# An antibody Fv against a Nocardia AlkZ-like protein

The target was a DNA glycosylase AlkZ-like family protein from Nocardia farcinica, possibly a single domain of it.

Target sequence: MWARPRSPRASHSGTEQMVLQYVESFGPITRGKAAELCLLTPQQATRLLGRMVDRGKLIRIGERKATVYDLPNAVG

Starting Fv: VH: QVHLVQSGAEVKKPGASVKVSCKASGYTFTFHFLHWVRQAPGQRLEWMGWILFSVGYTRYSQKFQDRVTITRDTSASTAYMELSSLRSEDTAVYYCALFPGPGDFSPNFIWGQGTMVTVSS VL: DIVMTQSPDSLAVSLGERATINCKSSQNLLFFIFNSYNLAWYQQKPGQPPKLLFYWTSDRASGVPDRFSGSGSGTDFTLTISSLQAEDVAVYYCHQHLIRSITFGGGTKVEIK

The site centered on a target helix carrying M18, Q21, Y22, S25 and F26, and the following loop at G27 and P28. On one side lay the N-terminal segment around P5, and on the other the strand residues I61, V68 and D70. VL mainly covered the helix, while VH reached the loop and strands.

Binder residues are marked VH or VL and numbered sequentially along each chain; unmarked residues belong to the target. All structures and binding effects were computed, and none has been tested experimentally.

## CDR-H2 and CDR-L3

The first candidate, T to I at VH position 58, came out level with the starting design in the prediction. Neither side chain made steady contact with the target, so the added hydrophobic surface had no partner there. The start remained the running best.

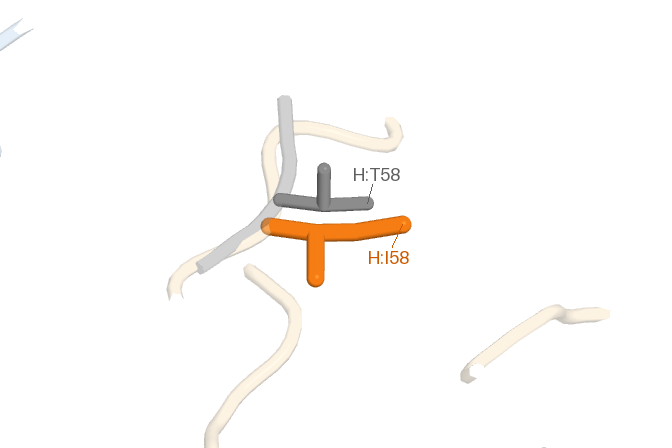
VH T to I at position 58, with the old side chain gray and the new one orange; target residues, blue in these close-ups, are too distant to appear. Here and below, any dashes link polar atoms that lie close in one sampled model; the text goes by what most predictions agree on, which may be fewer bonds.

R to S at VH position 59 also left predicted binding about the same and was not kept. The arginine had only brushed V75, and serine made no steady contact. In this pose, the long, charged side chain apparently contributed little.

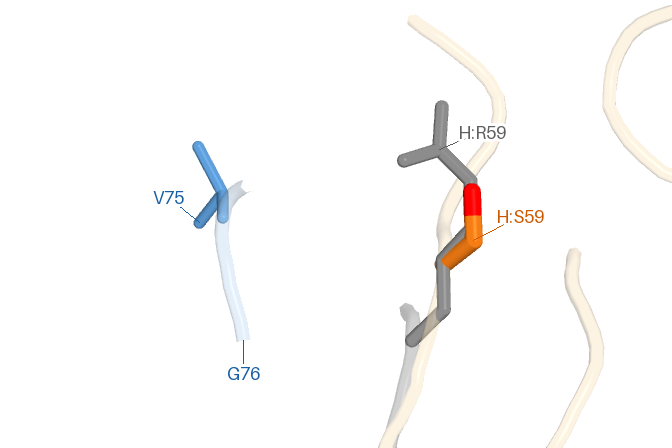
VH R to S at position 59, with target V75 and G76.

I to T at VL position 99 was predicted to strengthen binding and became the running best. Both residues only grazed E24 and S25, but the pose shifted. Hydrogen bonds formed between the VL L30 backbone and Q21 and between VL H97 and the S25 backbone, and VL F32 gained packing on M18. VH W50 and VH Y57 left P28, and VH V55 left A66. The benefit may have come from reseating VL on the helix.

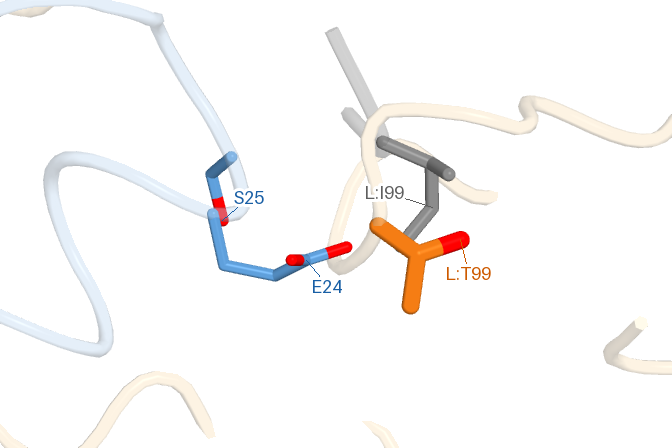
VL I to T at position 99, with target E24 and S25.

With L to H at VH position 52, the candidate came out behind in the prediction. Both side chains packed on P28, so no lost contact explained the result. The nonpolar proline ring may simply suit leucine better than a polar imidazole.

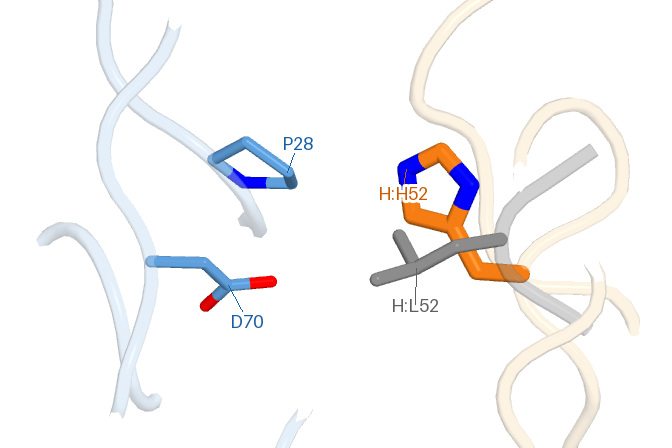
VH L to H at position 52, with target P28 and D70.

## CDR-L1 and CDR-H3

Changing I to P at VL position 33 gave a stronger expected binder, which replaced the running best. Isoleucine had packed on M18 and Y22; proline packed on M18 and Q21. The backbones of VL L30 and VL F32 lost their hydrogen bonds to Q21, and VL W56 left F26. However, VH F33 and VH W50 gained packing on P28, as did VH L52 on V68. Proline restricts the backbone and may have favored a loop shape that let both chains sit well. Every later candidate carried both accepted mutations.

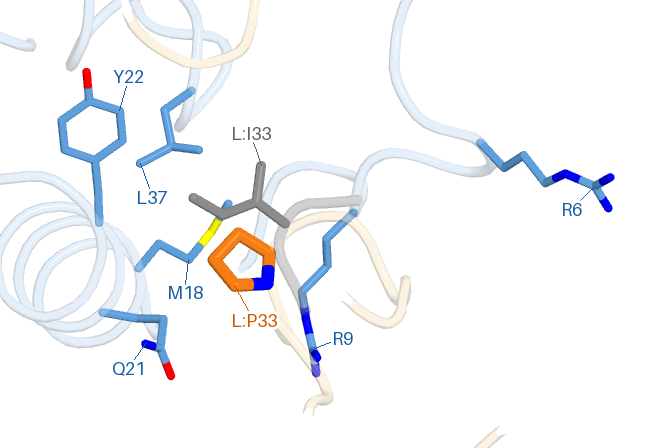
VL I to P at position 33, with target M18, Q21, Y22 and neighbors.

N to G at VL position 35 was predicted to weaken binding. A faint contact with S7 disappeared, and VL H97 lost its packing on F26 while VH F105 gained it. So small a direct loss suggested another cause, perhaps the flexibility that glycine added to CDR-L1.

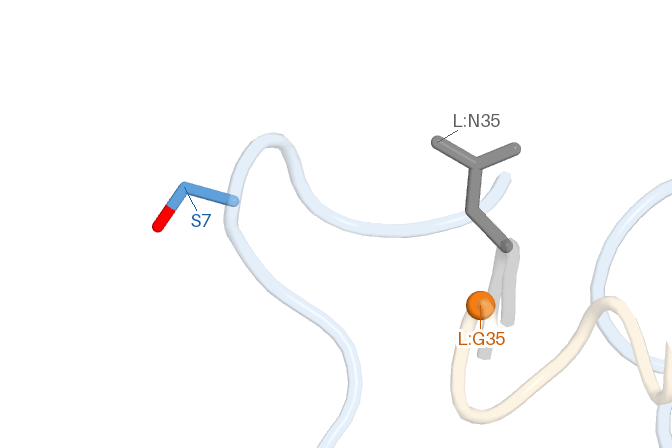
VL N to G at position 35, with target S7.

The prediction hardly moved for G to L at VH position 101, and the running best stood. Glycine had no steady contact, and leucine only just reached Y22. The extra bulk was tolerated but found no substantial packing.

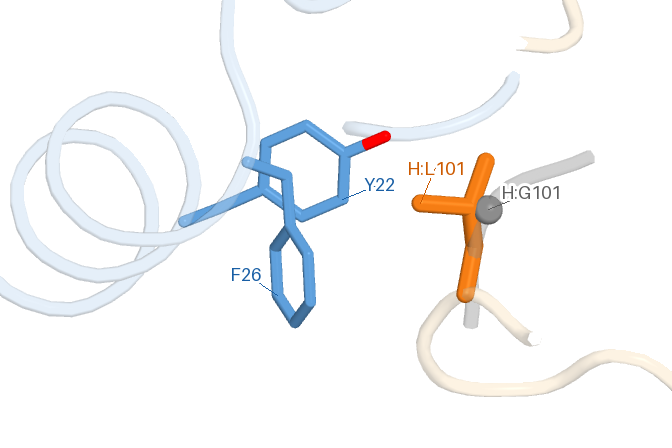
VH G to L at position 101, with target Y22 and F26.

P to D at VH position 102 likewise made no clear difference to predicted binding and was set aside. Proline's packing on Y22 and F26 gave way to a marginal contact with K33, with no salt bridge despite the opposite charges. VH F105 picked up Y22 and K33, which may have offset the loss.

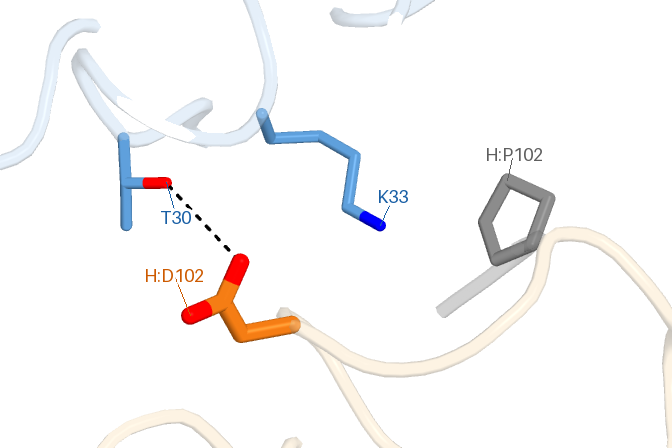
VH P to D at position 102, with target T30 and K33 and the old binder laid onto the new pose.

## The light chain at the helix and N-terminal segment

F to A at VL position 34 came out behind the running best in the prediction. The phenyl ring had packed on P5 and L37, and alanine kept neither contact. The pose shifted, giving VL new packing on W2 and F26 but costing VH contacts with P28, T30 and V68. The ring may have helped orient the whole Fv.

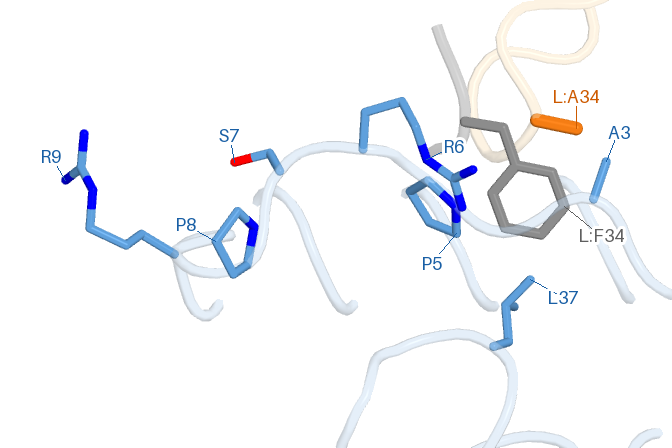
VL F to A at position 34, with target P5, L37 and nearby N-terminal residues.

The candidate with N to Y at VL position 38 was expected to be a much weaker binder. Asparagine had sat at the very edge of F26, and the mutant could not be placed reliably on the target. Tyrosine may have been too large for that space, though no dependable contacts were available to check this.

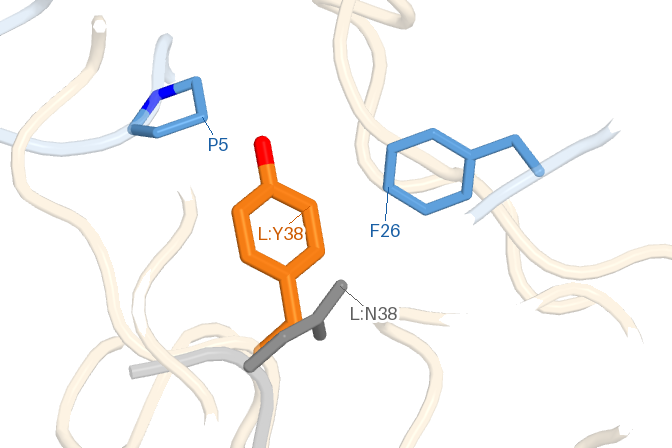
VL N to Y at position 38, with target P5 and F26 and the variant laid onto the earlier pose.

F to I at VL position 31 was predicted to weaken binding severely. Phenylalanine had lain against Q21, Y22, S25 and F26, at the heart of the site, and the isoleucine model settled on no trustworthy pose. Hydrophobicity alone seemed insufficient: a broad, flat ring probably fitted this surface better than a branched side chain.

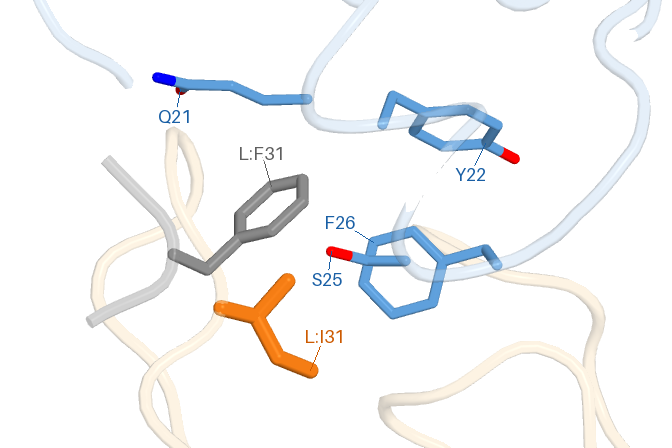
VL F to I at position 31, with target Q21, Y22, S25 and F26.

A second mutation at VL position 34, F to Q, fell far behind in the prediction. Glutamine gave up P5 and L37 and merely skimmed A3 and R4. In the shifted pose VL P33 reached L37, but VH lost packing on P28 and V68. Since both a small residue and a longer polar one fared poorly, this position appeared to need a large nonpolar surface.

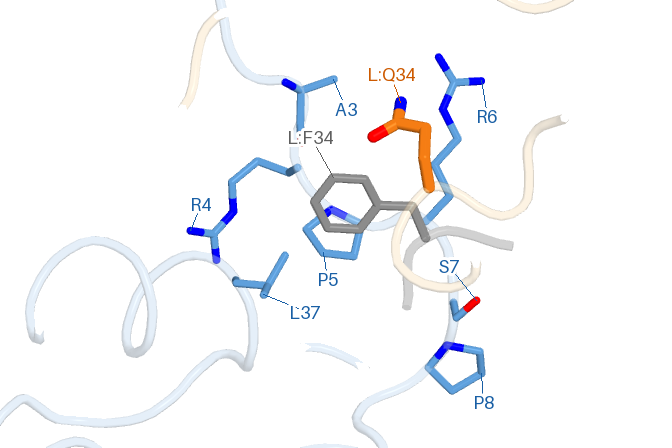
VL F to Q at position 34, with target A3, R4, P5, L37 and neighbors.

W to Y at VL position 56, in CDR-L2, produced a far weaker expected binder. Tryptophan had packed on P5, whereas tyrosine made only glancing contact with R4 and F26. The pose moved, and although CDR-H3 gained packing on Y22, F26 and K33, VH Y57 lost P28 and its hydrogen bond to D70. The smaller ring may have been unable to hold P5.

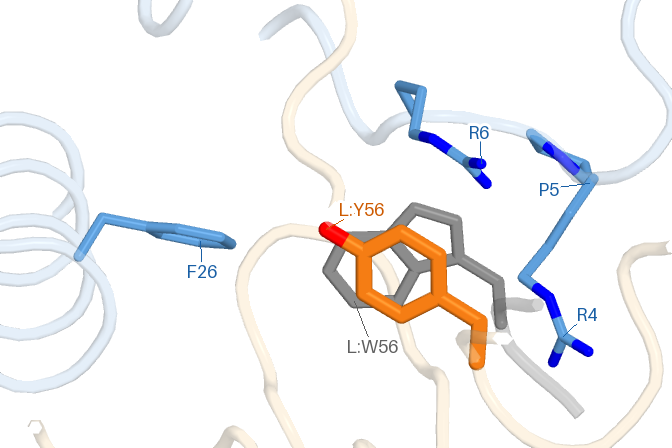
VL W to Y at position 56, with target R4, P5, R6 and F26.

## The aromatic patch around Y22 and F26

F to Y at VH position 105 came out behind in the prediction. Phenylalanine had scarcely touched W2, while tyrosine packed on Y22 and F26 and hydrogen bonded to K33. Elsewhere, VH W50 lost P28 and VH L52 lost V68, among other rearrangements. Those losses may have outweighed the attractive local contacts.

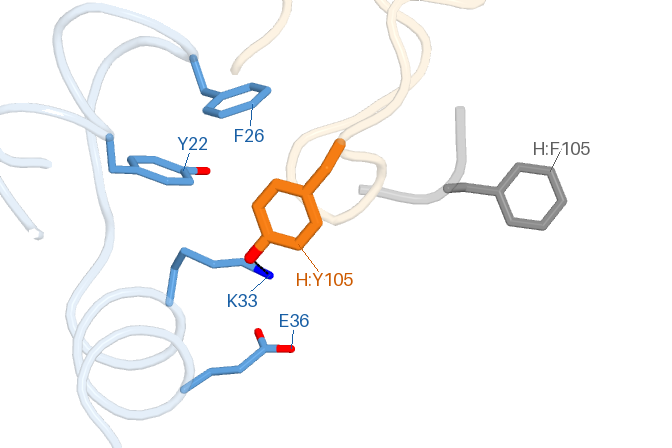
VH F to Y at position 105, with target Y22, F26, K33 and E36 and the old binder laid onto the new pose.

For W to F at VL position 56, predicted binding weakened sharply. The ring packed on W2 instead of P5. VH F105 gained Y22, F26 and K33, but VH L52 lost P28, VH F99 lost F26 and VL R100 lost packing on V23. Tyrosine's hydroxyl was therefore unlikely to explain the earlier result alone: both replacements lacked the larger indole ring and its packing on P5.

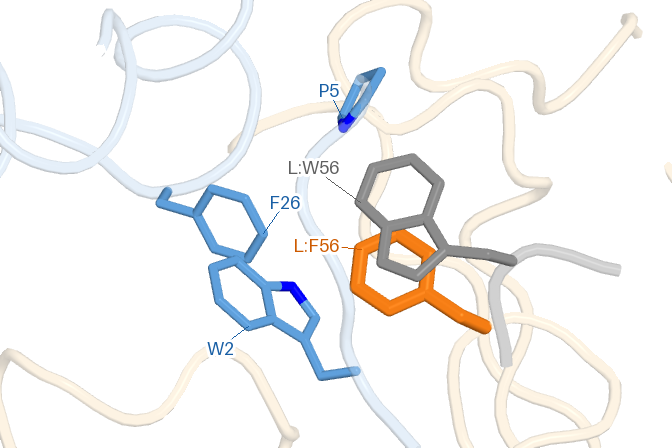
VL W to F at position 56, with target W2, P5 and F26.

## The two flanks of the site

S to A at VH position 54 was predicted to bind about as well as the running best and was not adopted. Neither residue held a steady target contact. A salt bridge appeared elsewhere, between VL D59 and R4, without an evident benefit.

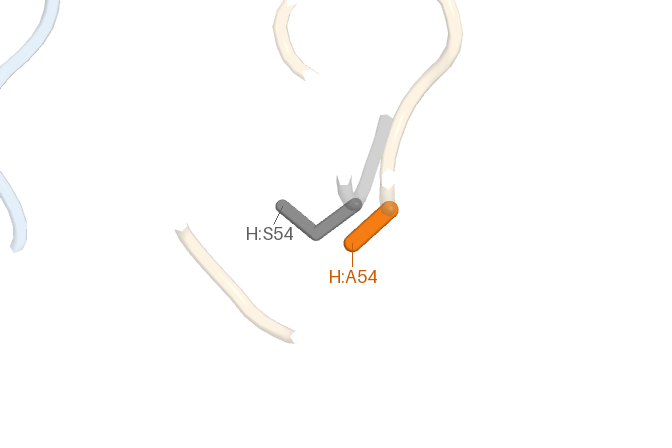
VH S to A at position 54, with no target residue close enough to draw.

With F to S at VL position 32, the candidate came out far behind in the prediction. Phenylalanine had covered Q17, M18 and Q21; serine barely reached Q21. The pose shifted, and despite new VH packing on G27 and V68, VH Y57 lost D70 and VH R59 lost A74. Removing the ring from the helix apparently unsettled the opposite flank too.

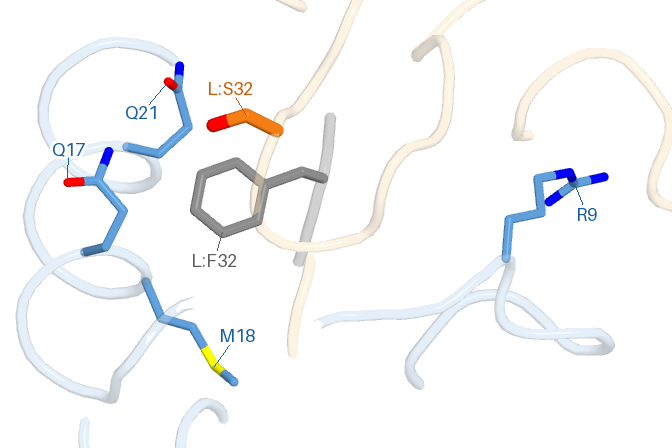
VL F to S at position 32, with target R9, Q17, M18 and Q21.

Y to W at VH position 57 gave a weaker expected binder. Tyrosine had packed on P28, I61 and D70 and hydrogen bonded to D70. Tryptophan kept I61 and reached A74 and V75, but lost the rest. As the pose shifted, VH F33 and VH W50 also left P28, although VH F31 moved onto it from T30. Tyrosine's size and hydroxyl probably suited this partly acidic surface better.

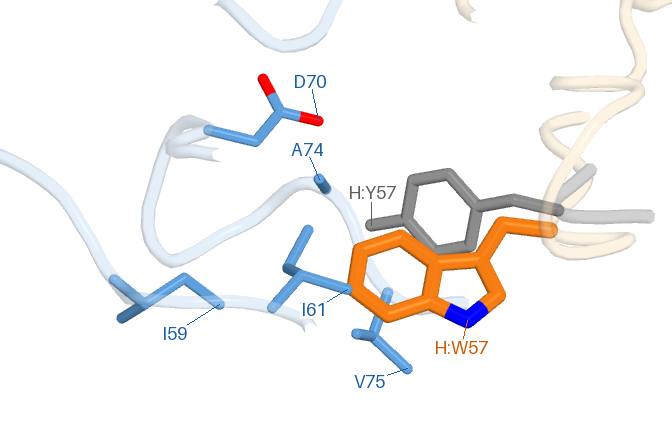
VH Y to W at position 57, with target I61, D70, A74 and V75 and the old binder laid onto the new pose.

## What the predictions favor

The best design overall carried two VL mutations, I to T at position 99 and I to P at position 33. It came out far ahead of the start in the prediction, with moderate confidence in the modeled interface.

Final Fv: VH: QVHLVQSGAEVKKPGASVKVSCKASGYTFTFHFLHWVRQAPGQRLEWMGWILFSVGYTRYSQKFQDRVTITRDTSASTAYMELSSLRSEDTAVYYCALFPGPGDFSPNFIWGQGTMVTVSS VL: DIVMTQSPDSLAVSLGERATINCKSSQNLLFFPFNSYNLAWYQQKPGQPPKLLFYWTSDRASGVPDRFSGSGSGTDFTLTISSLQAEDVAVYYCHQHLTRSITFGGGTKVEIK

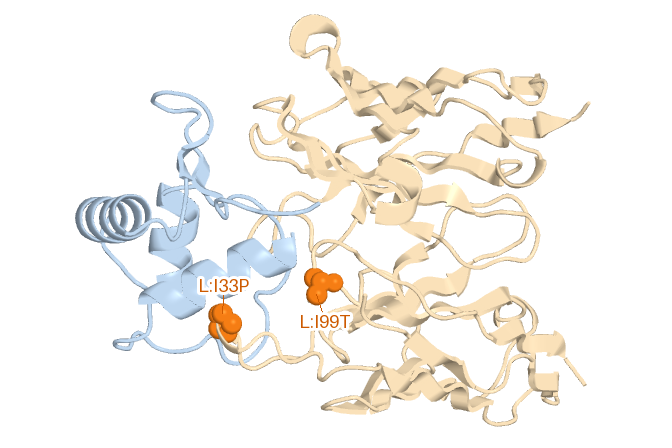
The final complex, with the target pale blue, the binder pale orange and the side chains changed from the start as orange spheres.

The predictions favored broad aromatic coverage from VL: F31 over target Q21, Y22, S25 and F26; F32 over target Q17, M18 and Q21; and F34 against target P5 and L37. VL position 56, also on P5, preferred tryptophan to either smaller aromatic. Proline at VL 33 and threonine at VL 99 seemed to help through the overall fit.

Around P28 and the strands, the models favored nonpolar leucine at VH 52 and tyrosine at VH 57, which combined packing with a hydrogen bond to D70. VH F33 and VH W50 also packed on P28, and VL R100 bonded to the helix-end backbone and formed a salt bridge with D70, but none of these was mutated. VH positions 54, 58, 59, 101 and 102 each tolerated the one substitution tried.

The predictions argued against shrinking the VL aromatics, adding bulk at VL 38, placing glycine at VL 35, or gaining contacts through tyrosine at VH 105 at the expense of P28 and V68. They favored an Fv that held the helix, P5 and the P28 loop together.